# Fitting a nanobody to a DUF5318 protein, mutation by mutation

A surface that mixes greasy side chains with charged ones sets a binder two tasks: it must cover the nonpolar atoms closely, and it must leave nearby charges with either water or a partner. The site on this DUF5318 domain-containing protein from Actinomycetes is such a surface, with aromatic and aliphatic residues on strands and helices alongside acids and lysines.

Target sequence: MWSQREVIDYALQRRSTLEALRRPGRQLARMEACDADPMLVRAAKHHGEQTKIKCPVCAKTDLVNLHYVFGEQLGQYSGRIKQTPELDKMAHEFGEFKVVVVEVCLECHWNHMILSYLLGDGVKRKPPRRQQTVEDIYG

Starting nanobody: QVQLQESGGGLVQAGGSLRLSCAASGSLFNSDIVGWYRQAPGKQREFVAISDPVWIQYAGSVKGRFTISRDNAKNTVYLQMNSLEPEDTAVYYCNVFKHFLLYWGQGTQVTVSA

The two are predicted to dock like this:
């Protein structure tokens, strides 16, 4: 597995958001934090990776992670959601791309950015050849 | 949700320039990832440009000729295309990654004649 580079960790922002939800009378803050779009919930359900991390807001279920990939060398796959084992293979095949990781609760719809990073060795390779439509990802 | 509409395409002679615009129906923030892609007839859609606050990439075939930019006050993403070649002929699509979802425009045709 290739090393992650240029890592941005969102743990401080995540903690700050959660601390705001624990203050008395912050019903609006909870509604705003647990506001995953129905399409995001659907994406997490169908394309997400199950974790063993309990939702920090509702504690009713474990979080699901989405891994979005972006970059020149991904060609038509830029903007797609991938599974973790696939990322290692892609790093060998495509050289370098950006990964954005988002956690989603399927129960209460909590959602937050976890991290972003570059993956791969930085050596330019040809993008894969495949026809694709917008419907392949968003129906 | 976010709707995107491209404009500014058309017919242009080789060596010419065009500026594509992509109007978003909602507010654009610096944290949103914006991009341009294109698809020529009979070919797969290919990456052209992508931008977020600290990271800009271009396809090798357009680097130095095309510039992605945005005007968040106008909720608009731009693609300035200079030194156009017949190989740049395609339908150009913008996209925006916002609230963890990727939204696409309907596309605008660019045709570059020899």
């Amino acid at each position: 597995m290739w090393s992650q580079r240029e890592v941005i960790d969102y743990a401080l922002q995540r903690r700050s958001t959660l601390e705001a939800l624990r203050r008395p009378g912050r019903q609006l803050a909870r509604m705003e934090a647990c506001d995953a779009d129905p399409m995001l919930v659907r994406a997490a359900k169908h394309h997400g990776e199950q974790t063993k991390i309990k939702c920090p807001v509702c504690a009713k279920t474990d979080l699901v992670n989405l891994h979005y990939v972006f970059g020149e060398q991904l060609g038509q796959y830029s903007g797609r959601i991938k599974q973790t084992p696939e990322l290692d293979k892609m790093a060998h095949e495509f050289g370098e791309f950006k990964v954005v990781v988002v956690e989603v609760c399927l129960e209460c719809h909590w959602n937050h950015m976890i991290l972003s990073y570059l993956l791969g060795d930085g050596v330019k390779r040809k993008p894969p050849r495949r026809q694709q439509t917008v419907e392949d990802i968003y129906g | 949700q976010v709707q995107l509409q491209e404009s500014g395409g058309g017919l242009v002679q080789a060596g010419g320039s065009l500026r594509l615009s992509c109007a978003a129906s909602g507010s654009l923030f610096n944290s949103d990832i914006v991009g341009w892609y294109r698809q020529a007839p009979g070919k797969q859609r290919e990456f052209v440009a992508i931008s977020d606050p600290v990271w800009i990439q271009y396809a090798g075939s357009v680097k130095g000729r095309f510039t992605i930019s945005r005007d968040n006050a106008k909720n608009t993403v731009y693609l300035q295309m200079n030194s156009l070649e017949p190989e740049d002929t395609a339908v150009y699509y913008c996209n925006v990654f916002k609230h963890f979802l990727l939204y696409w425009g309907q596309g605008t045709q660019v045709t570059v004649s020899a």

All structures and binding changes here came from a computational model that predicted and judged interfaces, with nothing measured. Numbering runs sequentially along each chain and follows no antibody scheme.

In the starting model, the binder's CDR3 loop placed F97, F100 and L101 against largely hydrophobic parts of the target. Binder I33, I50 and W55 gathered around target F70, while binder D52 formed a salt bridge with target K98. A script chose the mutations, applying each trial to the best design so far.

## Trial 1: F97K

Replacing binder F97 in CDR3 with lysine decreased predicted affinity. The phenylalanine had rested against target Y68 and F70, and the variant could not be placed reliably. A flexible, charged side chain was probably a poor substitute among those rings. The starting design was retained.

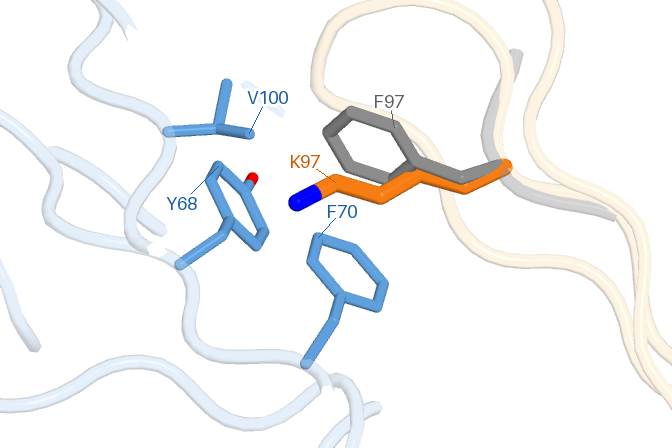
F97K laid onto the earlier design's pose, with the old side chain gray, the new one orange and target Y68, F70 and V100 blue. Dashes in these pictures mark polar contacts in a single prediction; the text counts only contacts that most of the models share.

## Trial 2: F97Y

With tyrosine at the same position, the predicted effect was negative, and F97 stayed. No dependable pose showed whether the ring still met target Y68 and F70. Tyrosine adds only a hydroxyl, so the site may have lacked room or a hydrogen-bond partner for it.

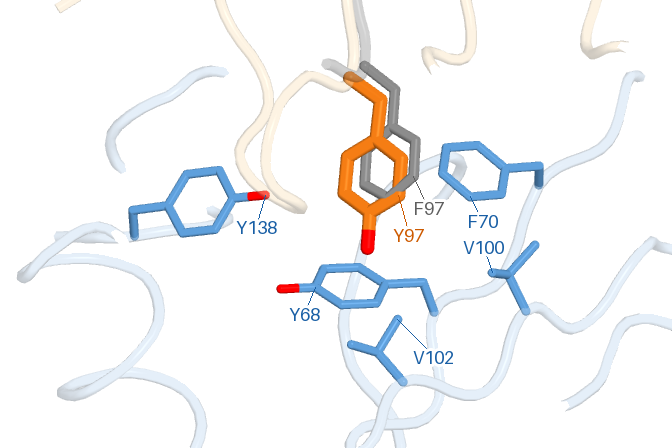
F97Y beside target Y68, F70, V100, V102 and Y138.

## Trial 3: L102I

The CDR3 mutation L102I made the modelled interaction stronger. Leucine had lain against target G79; isoleucine kept that contact and also reached target F70. Moving the branch closer to the backbone may have suited this surface without changing the residue's greasy character. L102I was carried forward.

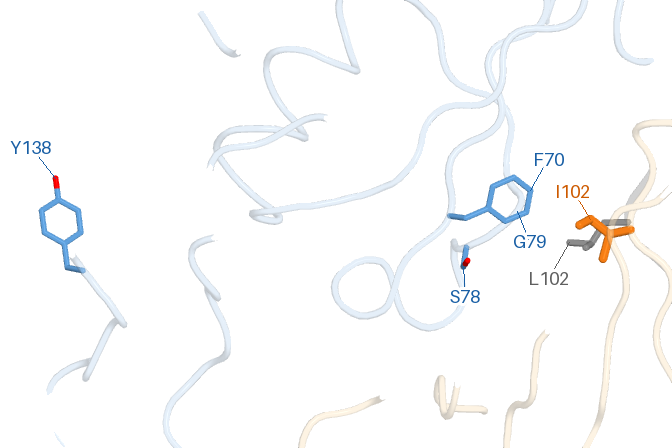
L102I near target F70, S78, G79 and Y138.

## Trial 4: L101D

L101D, next door in CDR3, was predicted to be severely damaging and was discarded. Leucine had covered target D37, M39 and L40, whereas the variant had no trustworthy placement. Aspartate plausibly gave up the hydrophobic contact while bringing a negative charge close to target D37.

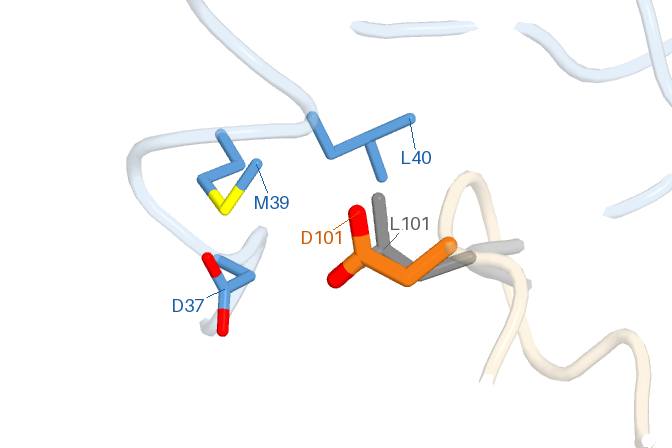
L101D laid onto the earlier design's pose, beside target D37, M39 and L40.

## Trial 5: V54T

When V54 in CDR2 became threonine, the modelled interface improved. Valine had only grazed target E6 and I8, and threonine similarly brushed target E6 and K98. Elsewhere, binder W55 gained a hydrogen bond to target E96 and binder Q57 gained one to that residue's backbone, while binder Y37 lost its packing against target S78.

Threonine resembles valine in shape but carries a hydroxyl, which may have suited these charged surroundings, although the benefit could have been indirect. V54T joined L102I in the best design so far.

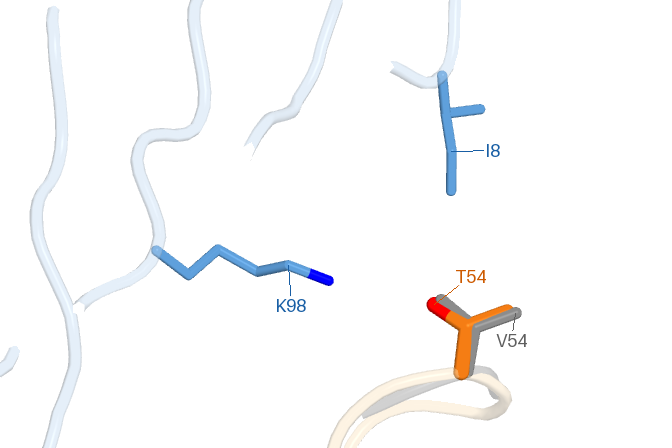
V54T near target I8 and K98.

## Trial 6: S31N/F100P/I102S

Predicted affinity decreased sharply with S31N/F100P/I102S, and the set was dropped. Binder S31 in CDR1 had skimmed target M113, and binder I102 had rested on target G79. Binder F100 had nestled among target L40, V102, N111, H112 and M113, with a backbone hydrogen bond to target Y68.

The variant's pose was uncertain. Proline restricts the backbone and lacks an amide hydrogen, while serine removes nonpolar bulk, but this trial could not separate their effects.

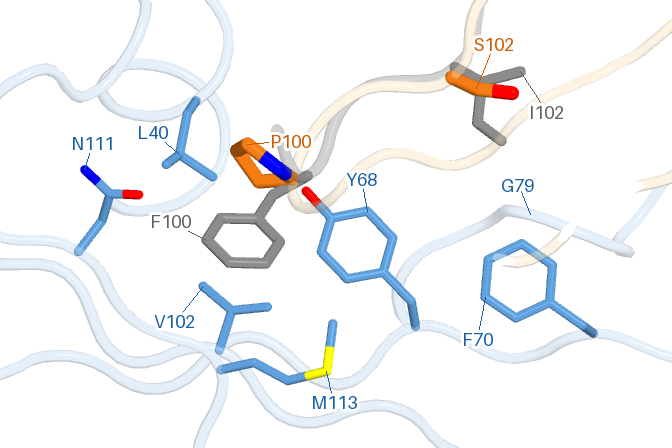
F100P and I102S with target L40, Y68, F70, G79, V102, N111 and M113.

## Trial 7: T54V/W55L/F100L

The combination T54V/W55L/F100L made the modelled interaction much weaker and was not kept. It reversed V54T and removed the rings of binder F100 and W55. The tryptophan had spanned target F70, G71, F97, K98 and L118 and hydrogen-bonded to target E96. With no reliable new pose, lost aromatic surface was a plausible cause, though no single mutation could be blamed.

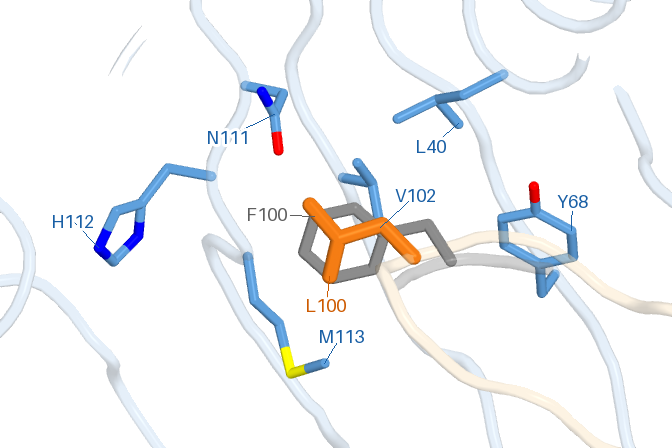
F100L from this combination, with target L40, Y68, V102, N111, H112 and M113.

## Trial 8: I50N

I50N in CDR2 had a strongly negative predicted effect. Isoleucine had pressed against target F70, while asparagine made only glancing contact with target F70, G71 and S78. New hydrogen bonds joined binder Q44 to target Q76 and binder T54 to target K98, though binder Q57 lost its bond to target E96. The gains apparently could not replace hydrophobic cover on the ring, and I50 stayed.

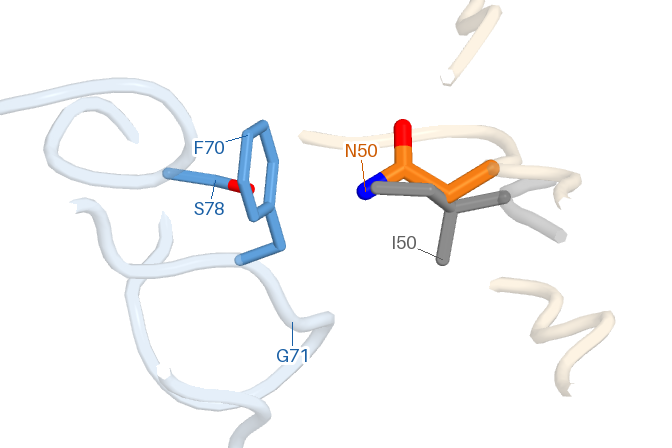
I50N beside target F70, G71 and S78.

## Trial 9: D52N/Q57T/F100S

Under D52N/Q57T/F100S, the modelled interface deteriorated greatly, so the set was rejected. Binder D52 had paired with target K98, and binder Q57 had hydrogen-bonded to the backbone of target E72 and E96. Neutralizing the first, shortening the second and stripping the ring from binder F100 could each have contributed; the model offered no firm pose to examine.

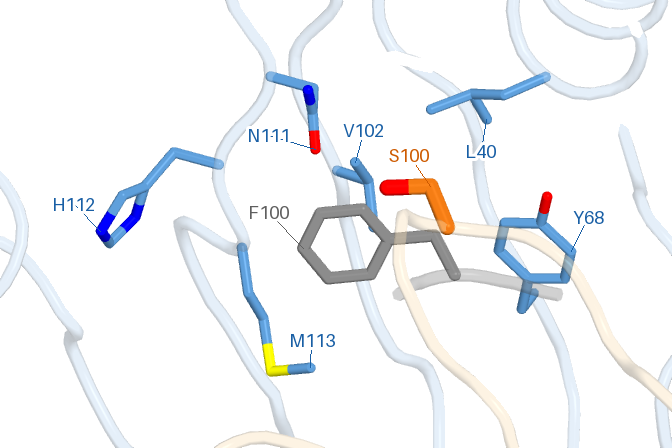
F100S among target L40, Y68, V102, N111, H112 and M113.

## Trial 10: F100L

On its own, F100L greatly decreased predicted affinity. Phenylalanine had occupied the pocket around target L40, V102 and M113, and the leucine variant could not be positioned with confidence. Hydrophobicity alone seemed insufficient here, and F100 was retained. This mutation could have accounted for trial 7, leaving the cost of W55L unknown.

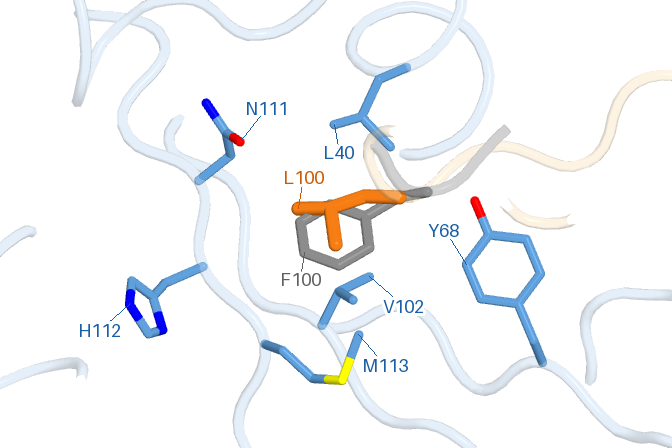
F100L with target L40, Y68, V102, N111, H112 and M113.

## Trial 11: N30D/P53A/I102P

N30D/P53A/I102P was predicted to be highly damaging and was set aside. Binder positions 30 and 53 had no persistent target contact before or after. Proline at binder position 102 lost the contact with target G79, while binder F97 lost target V100 and binder Q57 lost its bond to target E96. A distorted CDR3 was one possibility, but the other mutations could also have altered their loops.

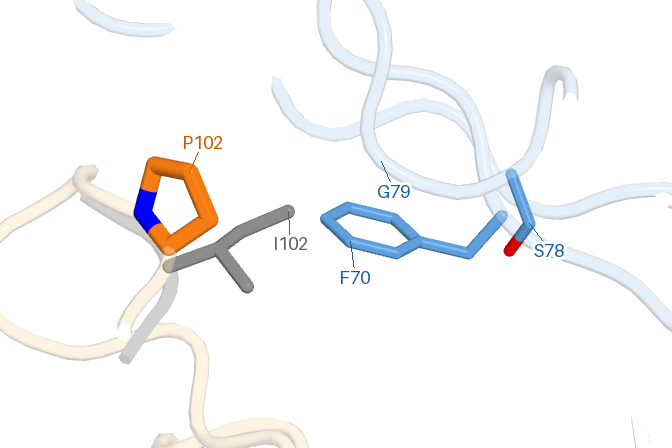
I102P near target F70, S78 and G79.

## Trial 12: F100M

With methionine replacing binder F100, the modelled interaction got much weaker. Methionine touched the same target residues and preserved the backbone hydrogen bond to target Y68. Elsewhere some contacts appeared, and binder Q57 lost its bond to target E96. The contacts did not readily explain so large a drop, though a flexible chain may have filled the pocket less well than a rigid ring. F100 remained.

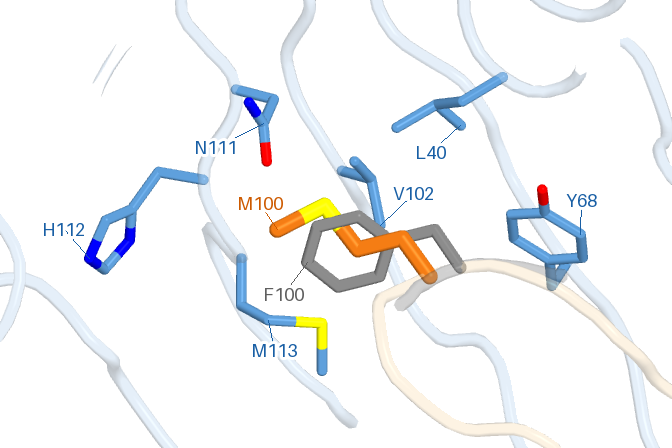
F100M among target L40, Y68, V102, N111, H112 and M113.

## Trial 13: F97L

The modelled interface deteriorated markedly with binder F97L, which was discarded. Leucine still met target Y68, F70 and V100. Among mixed changes elsewhere, binder W55 lost target G71 and binder Q57 lost its bond to target E96. The contacts gave no clear cause, but the lysine, tyrosine and leucine results together suggested a preference for a plain aromatic ring.

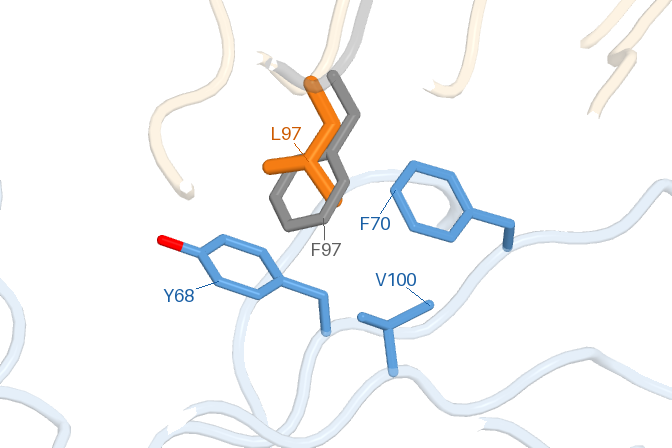
F97L beside target Y68, F70 and V100.

## Trial 14: F29T/S31N/K98M

Predicted affinity increased with the binder mutations F29T/S31N/K98M. In CDR1, N31 settled against target M113, which serine had only skimmed. Binder positions 29 and 98 made no lasting target contact in either form. Binder I102 regained contact with target F70, which had lapsed since trial 3.

The closer packing may have helped, as may changes in loop shape, but no mutation was isolated. Binder Q57 lost its bond to target E96 here too, making that loss a doubtful explanation for earlier setbacks. All three mutations were carried forward.

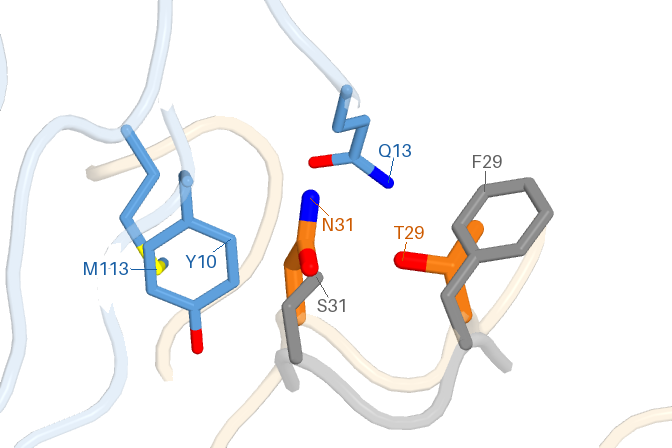
S31N and F29T near target Y10, Q13 and M113.

## Trial 15: F100L

Repeated on the new best design so far, F100L had a negative predicted effect, though a milder one than in trial 10. This time leucine kept phenylalanine's pocket contacts and backbone hydrogen bond, while binder F97 gained target M113 and binder I102 gained target Y68. The contacts alone did not explain the decline; leucine perhaps filled the space less completely. F100 stayed.

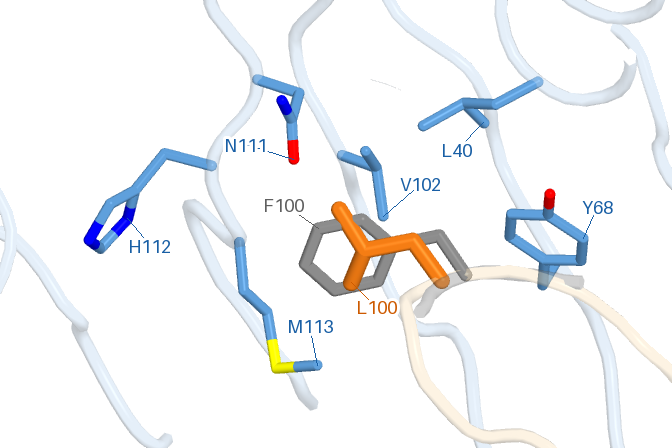
F100L surrounded by target L40, Y68, V102, N111, H112 and M113.

## Trial 16: F100I

F100I made the modelled interaction far weaker and was rejected. Where phenylalanine had sat against target L40, V102 and M113, isoleucine yielded no convincing arrangement. Like leucine and methionine, it lacks the broad, flat face that this pocket seemed to prefer.

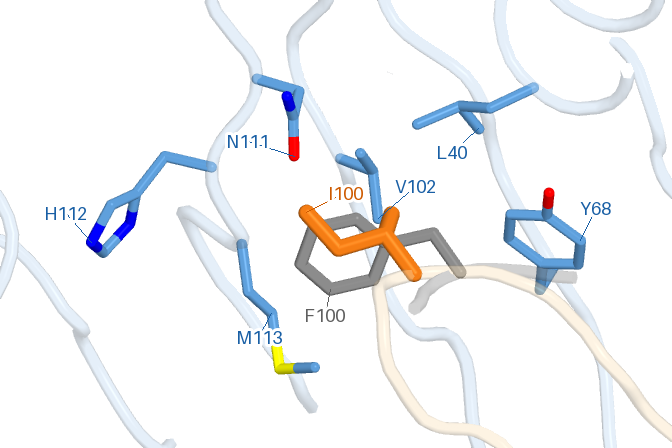
F100I with target L40, Y68, V102, N111, H112 and M113.

## The resulting design: F29T/S31N/V54T/K98M/L102I

The design from trial 14 was the best overall. Its predicted affinity was far higher than that of the starting nanobody, and its interface was modelled with confidence.

Final sequence: QVQLQESGGGLVQAGGSLRLSCAASGSLTNNDIVGWYRQAPGKQREFVAISDPTWIQYAGSVKGRFTISRDNAKNTVYLQMNSLEPEDTAVYYCNVFMHFLIYWGQGTQVTVSA

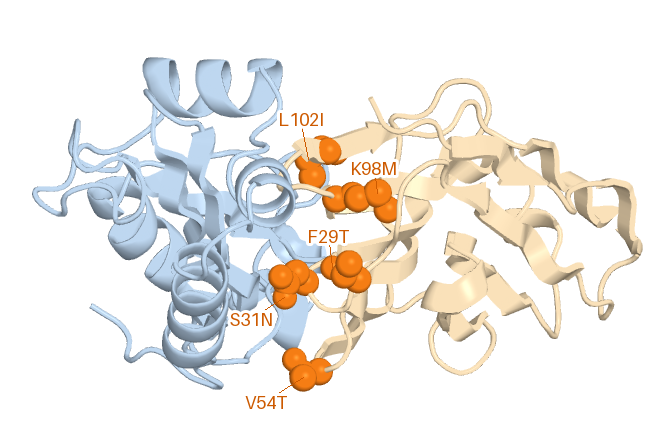
The whole final complex, with the target pale blue, the binder pale orange and the side chains that differ from the start as orange spheres.

## What this target wants from a binder

The predictions favored a hydrophobic CDR3 with specific shapes. Binder position 100 did best as phenylalanine in the pocket around target L40, V102 and M113, and position 97 as phenylalanine against target Y68, F70 and V100. Branched nonpolar residues completed the cover: binder L101 on target M39 and L40, I102 on target F70 and G79, and CDR2's I50 on target F70.

Around that core, the favored design kept binder W55's broad ring, D52's salt bridge to target K98 and Q57's hydrogen bond to the backbone of target E72, although none was tested alone. Threonine was preferred to valine at binder position 54, while N31 was supported only together with T29 and M98.

The predictions argued against putting charged or polar groups into the hydrophobic core and, less certainly, against proline in CDR3. They also disfavored exchanging either CDR3 phenylalanine for a nonaromatic side chain, even one that reached the same target residues.